The target is the molybdopterin synthase sulfur carrier subunit from Pseudomonadota: MVKILFFGDLVDTLGMASDEIELQPDVTDVERLLFVLSRRGEMWKKMLLGNPKLSVTVNKQFAEKSSAVKDGDEIALVGFAVA

The starting binder is a nanobody (VHH): EVQLVESGGGLVQPGGSLRLSCAASGRTSGLIMMAWYRQAPGKGRELVAGIVSGSLTAYADSVKGRFTISRDNAKNTLYLQMNSLRPEDTAVYYCVAIDYSSSHFNWNREEYYDYWGQGTLVTVSS

Structure prediction before any mutation:
């Protein structure tokens, strides 16, 4: 299980402040996690894929989309709407 | 239109502590993030700590557990409490900020920070 926290415009645009999901074996980095989440709907895709105003932490440490994720991690997604 | 002014730098022995301050003025209501960058002699700039919208904090691995970032919204002041200082922490420390109107938000890219302070020197030496 990983815990996901949403900040910036994501709370209002995605409709939740937090989530907890089970990691499938092939979800080993942030980029793959974002892809999984994006399948929830068009707003998820818009805000999480290709958004130049999205950044991430893993366990309160600055991270990149290539950063590893593992069971027990806390992931914060900070995103803002693009005009 | 936003000015950032750092203070609190100085000479400190290894194991010591310093608290940096950054006073923000001007049209600060649009700032979505404030952070500290540092540049050691002969090196590039690196992100040290950041705070987003006054609540989410994050740190570089090299300072996690030793440094604490905080913000006093009433005073428009960002702080960096630096404990257990080591010689490798010697650097000029810059207060930086990102505005909501920026076309990009990626805290790992120094070119995306809209505002930079003048820097304050921290020297950790015995």
């Amino acid at each position: 299980m990983v815990k996901i926290l949403f900040f910036g415009d994501l709370v209002d645009t995605l409709g939740m402040a937090s989530d907890e999901i089970e990691l499938q074996p092939d979800v080993t980095d942030v980029e793959r996690l974002l892809f999984v989440l994006s399948r929830r709907g068009e707003m998820w895709k818009k805000m999480l894929l290709g958004n130049p105003k999205l950044s991430v932490t893993v366990n309160k440490q600055f991270a990149e989309k290539s950063s590893a994720v593992k069971d027990g991690d806390e992931i914060a997604l900070v995103g803002f709407a693009v005009a | 239109e936003v000015q950032l002014v750092e203070s609190g730098g100085g000479l400190v022995q290894p194991g010591g502590s310093l608290r940096l301050s950054c006073a923000a003025s001007g049209r600060t209501s649009g700032l979505i993030m404030m952070a500290w960058y540092r540049q050691a002699p002969g090196k590039g700039r690196e992100l040290v700590a950041g705070i987003v919208s006054g609540s989410l904090t994050a740190y570089a691995d090299s300072v996690k557990g030793r440094f604490t970032i905080s913000r006093d919204n009433a005073k428009n002041t960002l702080y960096l409490q630096m404990n257990s200082l080591r010689p490798e922490d010697t650097a000029v420390y810059y207060c930086v900020a990102i505005d909501y109107s920026s076309s990009h938000f990626n805290w790992n890219r120094e070119e995306y920070y809209d505002y930079w302070g003048q820097g304050t020197l921290v020297t950790v030496s015995s």

The site comprises target strand residues F7, S55 to V58, A76 and V78, with loop residues including P52, K53, N59 to E64 and F80. Numbering is sequential along each chain, with no antibody scheme applied.

At the start, binder M33, L47, A58 and W107 gather around target F62, while binder Y59 makes backbone-to-backbone hydrogen bonds with target K60 and F62. Binder L56 covers target F7 and A76, and binder I32, Y100 and F105 meet target F80. All structures and outcomes here are computed, and none has been checked by experiment. Each candidate is compared with the parent sequence, the best design so far.

## Candidate 1: CDR2 and position 108

L56M/T57F/Y59Q/N108R is computed to be strongly unfavorable. In the parent sequence, binder L56 rests on target F7 and A76, Y59 pairs with the target backbone, and N108 hydrogen-bonds to the backbone of target A63. The variant cannot be placed reliably on the target, and no single substitution can be blamed.

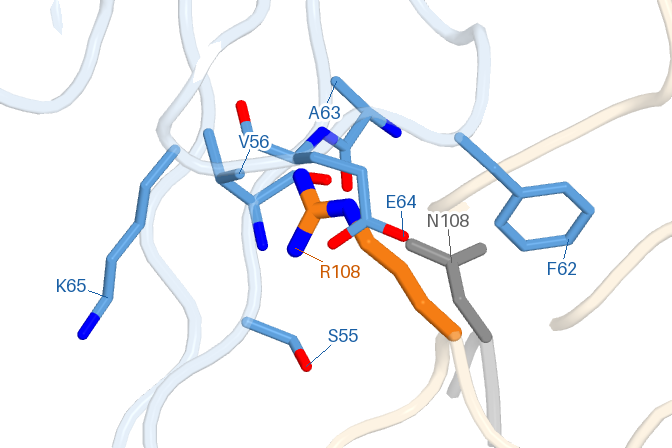
N108R, laid onto the earlier pose near target F62, A63 and E64, with the old side chain gray, the new one orange and target residues blue. Dashes in these pictures mark polar contacts in a single prediction; the text counts only contacts that most of the models share.

## Candidate 2: position 108

N108F is computed to be favorable and is carried forward. This CDR3 residue trades its hydrogen bond to target A63 for packing against target F62, A63 and E64. Binder W107 also loses a backbone hydrogen bond to target S55. Burying an aromatic ring against this loop plausibly outweighs the polar losses.

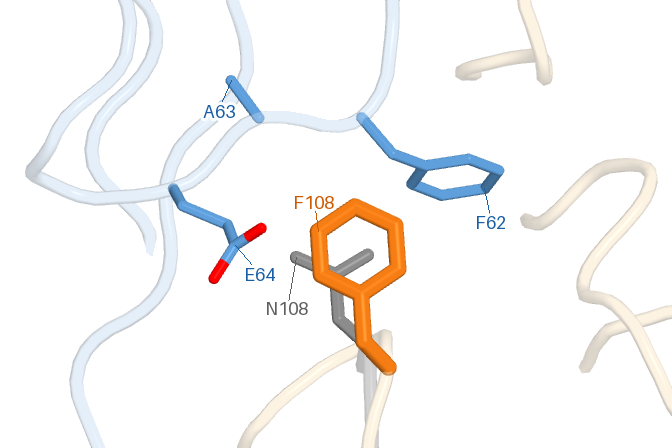
N108F beside target F62, A63 and E64.

## Candidate 3: position 54 and CDR3

Together, G54R/H104L/N106L/F108G are computed to be highly unfavorable, and no dependable binding geometry emerges. Glycine removes the ring that lay against target F62, A63 and E64. That may contribute, but the other substitutions prevent a firm attribution.

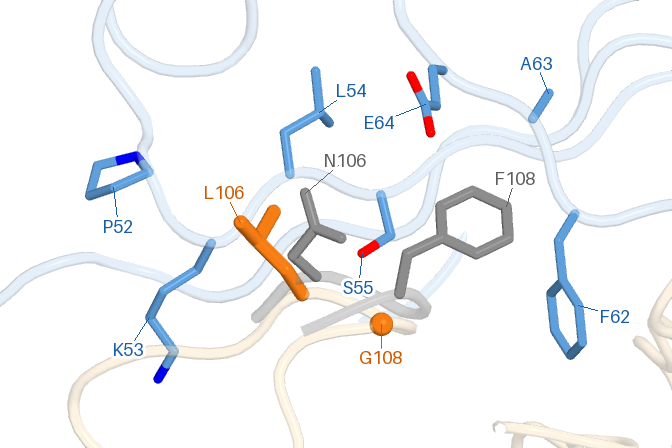
F108G and N106L with target P52 to S55 and F62 to E64.

## Candidate 4: position 57

Binder T57E is computed to be favorable and joins the parent sequence. Both threonine and glutamate only graze target K60, so the contacts do not explain the gain. Attraction between the new negative charge in CDR2 and the lysine is one possibility.

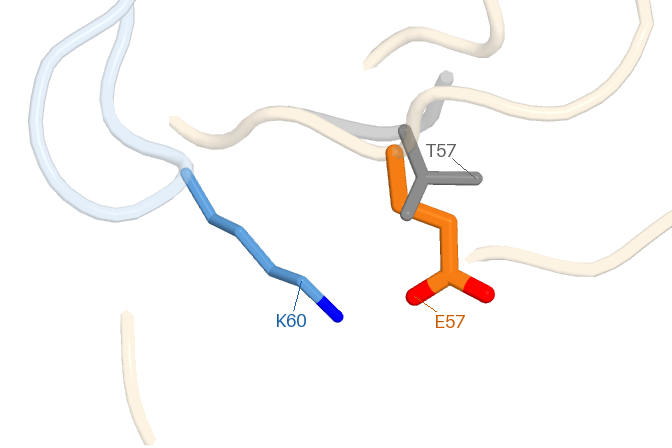
Binder T57E near target K60.

## Candidate 5: position 104

On its own, H104L is computed to be unfavorable. In the current parent sequence, this CDR3 histidine lightly touches target K53, whereas leucine settles against target P52. The added packing does not pay, perhaps because this position suits a more polar side chain.

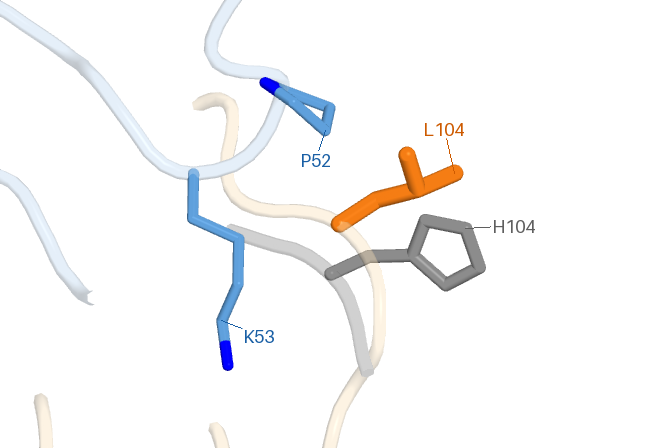
H104L beside target P52 and K53.

## Candidate 6: position 50

The computed effect of G50P is strongly unfavorable. Binder G50 in CDR2 just reaches target F62, and with proline the complex becomes uncertain. Proline adds bulk and removes a backbone hydrogen-bond donor, so it may distort the binder surface that receives the target ring.

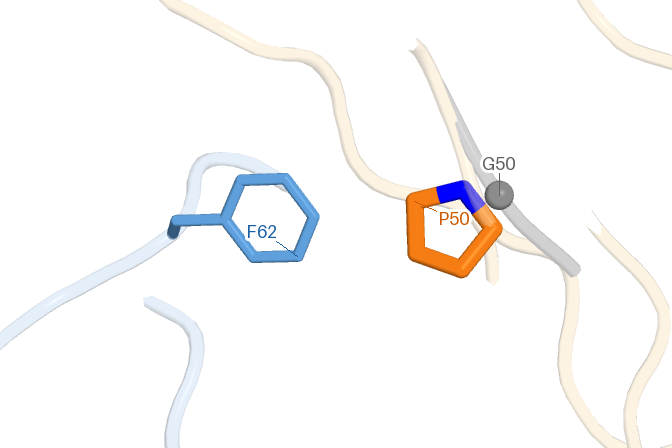
G50P next to target F62.

## Candidate 7: position 55

Binder S55E is computed to be neutral and is not kept. Serine skims target F7, while the longer glutamate lies against it. Any benefit from packing may be offset by bringing a charge near a nonpolar ring.

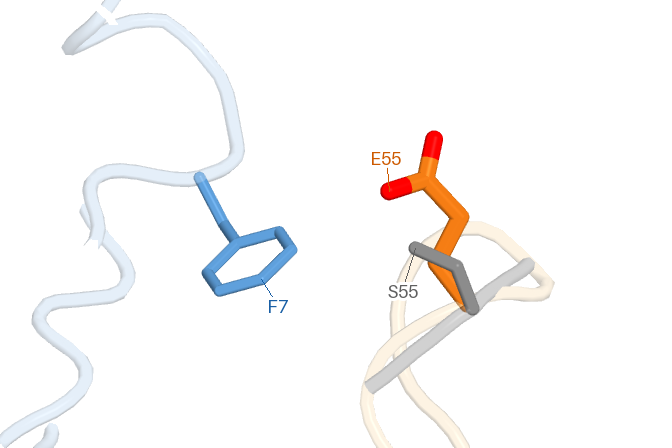
Binder S55E beside target F7.

## Candidate 8: position 53

S53L makes little computed difference, so the parent sequence stands. This CDR2 serine brushes target F7, G8 and F80, and leucine packs against both phenylalanines. The chemistry looks well matched, yet brings no clear gain alone.

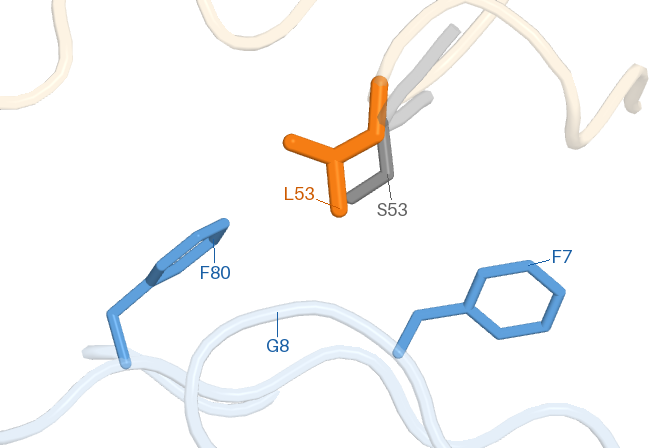
S53L among target F7, G8 and F80.

## Candidate 9: position 52

V52I is computed to be neutral and is set aside. Either CDR2 side chain rests on target V78. Both are branched and hydrophobic, and the extra carbon apparently fits without adding much.

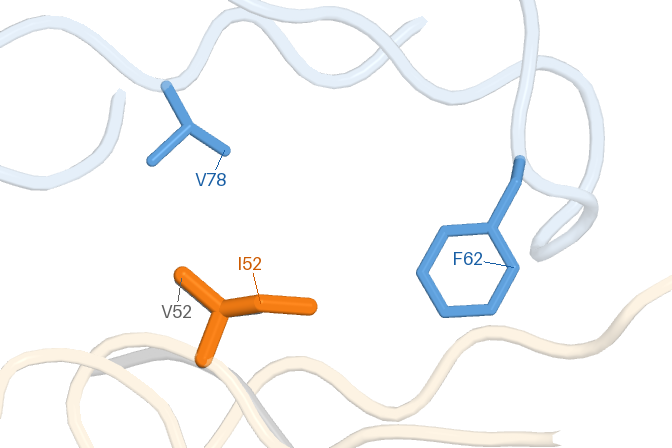
V52I with target F62 and V78.

## Candidate 10: position 103

For S103P, the computed outcome is essentially unchanged, and serine stays. Serine has marginal contact with target K53, and proline with target P52 and K53. This part of CDR3 seems to tolerate a more constrained backbone.

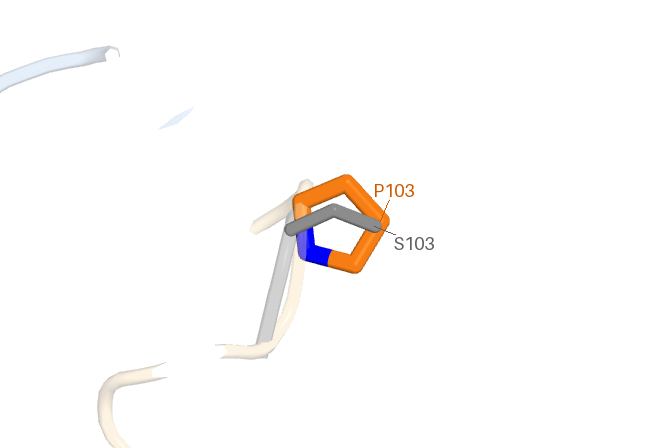
S103P, with no target residue close enough to be drawn.

## Candidate 11: position 55 and CDR3

Binder S55N/Y100T/S103D/W107V is computed to be very unfavorable. Binder Y100's hydrogen bond to target D9 and packing on target F80 disappear. W107 had spread across target S55, V56, T57, F62 and V78, whereas valine offers only a backbone hydrogen bond to target S55.

Binder M33 and F105 also lose contacts while N106 and F108 gain some, suggesting a rearranged interface. Losing the broad tryptophan ring is a likely contributor, though it is not tested alone.

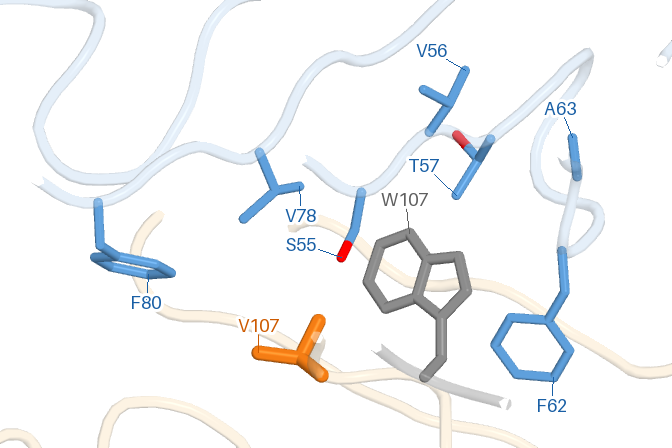
W107V with target S55, V56, T57, F62 and V78.

## Candidate 12: position 57

E57P is computed to be strongly unfavorable. Contact with target K60 is faint before and after, which leaves the result unexplained. Besides removing the charge, proline may bend the backbone leading to binder Y59, which pairs with the target.

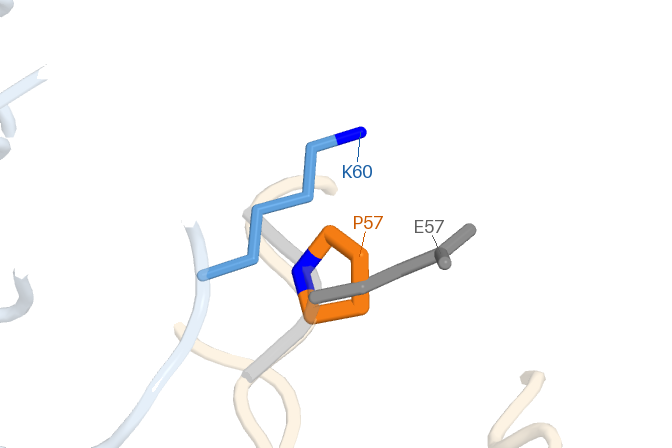
E57P near target K60.

## Candidate 13: position 108

With F108Y, the computed result is highly unfavorable. Tyrosine still packs against target F62, A63 and E64 and adds a hydrogen bond to the target F62 backbone. Elsewhere, binder K64 gains packing on target Q61, while binder M33 loses target F62. Accommodating the hydroxyl may shift the interface at a cost greater than the new bond repays.

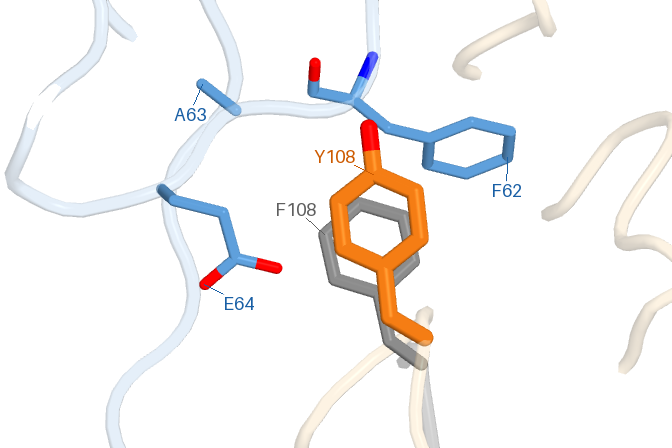
F108Y beside target F62, A63 and E64.

## Candidate 14: position 32

I32L is computed to be unfavorable. Both isomers sit against target F80, so the contacts offer no explanation. The branching of isoleucine may simply fit this CDR1 position better.

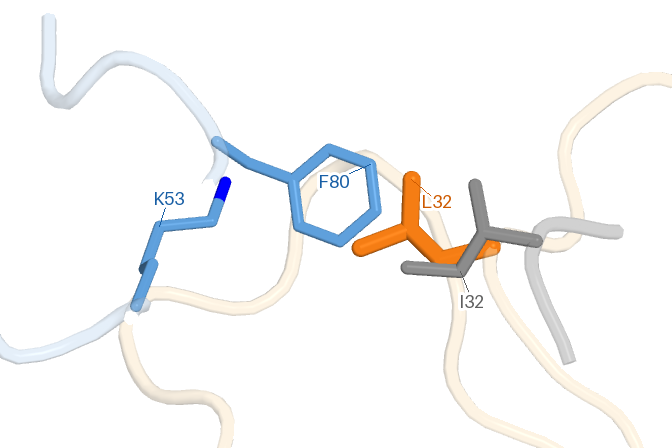
I32L with target K53 and F80.

## Candidate 15: all three CDRs

L31F/V52I/S53L/S103P is computed to be favorable and becomes the parent sequence. Binder I52 keeps the contact with target V78, L53 packs against target F7 and F80, and P103 grazes target K53. Position 31 makes no consistent target contact before or after. Binder Y100 loses its contacts with target D9 and F80, and binder S102 its backbone hydrogen bond to target K53.

Three of these substitutions are neutral singly, and L31F is never tested alone. The gain could come from small effects adding up, from F31 shaping CDR1, or both.

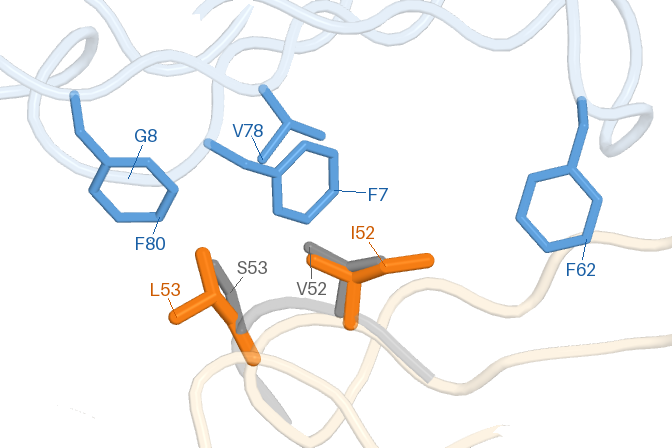
S53L and V52I with target F7, G8, F62, V78 and F80.

## Candidate 16: position 108

F108T is computed to be very unfavorable. Threonine retains packing on target E64 but gives up target F62 and A63, and a new contact between binder K64 and target Q61 does not compensate. The small side chain probably cannot cover the loop as phenylalanine does.

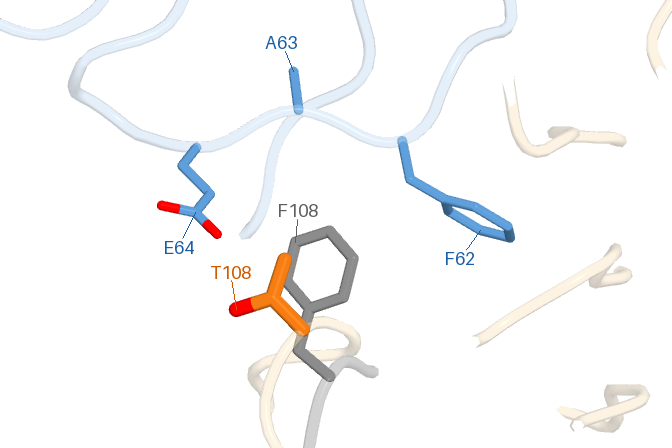
F108T beside target F62, A63 and E64.

## Candidate 17: all three CDRs

The combination I32F/L53G/E57A/N106S is computed to be strongly unfavorable and yields no trustworthy complex. It enlarges the residue against target F80, removes the leucine on target F7 and F80, and drops the charge near target K60. Their separate effects, and that of N106S, cannot be resolved.

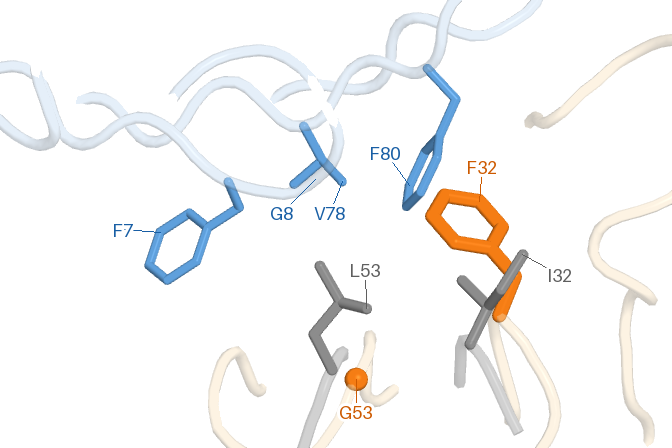
I32F and L53G with target F7, G8, V78 and F80.

## The resulting design

Candidate 15 is the best overall, carrying L31F/V52I/S53L/T57E/S103P/N108F, and is computed to be far more favorable than the start, with a confidently predicted interface.

Its sequence is: EVQLVESGGGLVQPGGSLRLSCAASGRTSGFIMMAWYRQAPGKGRELVAGIILGSLEAYADSVKGRFTISRDNAKNTLYLQMNSLRPEDTAVYYCVAIDYSSPHFNWFREEYYDYWGQGTLVTVSS

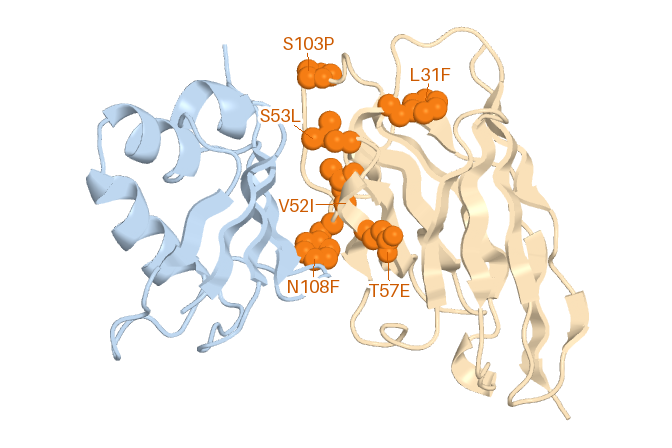
The whole final complex, with the target pale blue, the binder pale orange and side chains that differ from the start as orange spheres.

## What this target wants

The predictions favor hydrophobic coverage of target F7, F62, V78 and F80. Binder M33, L47, A58, W107 and F108 surround target F62, while aliphatic I32, I52, L53 and L56 and aromatic F105 cover the rest. Binder Y59 and K64 supply hydrogen bonds to the target backbone. Many of these roles are inferred from contacts alone.

The clearest preference is phenylalanine at binder position 108, over asparagine, tyrosine or threonine. The predictions also favor glutamate at 57, isoleucine over leucine at 32, and histidine over leucine at 104. They argue against proline at 50 or 57, although it is tolerated at 103, and more tentatively against shrinking W107. An added contact or hydrogen bond does not by itself improve predicted binding, so it is best judged alongside its effect on the existing packing, especially around target F62.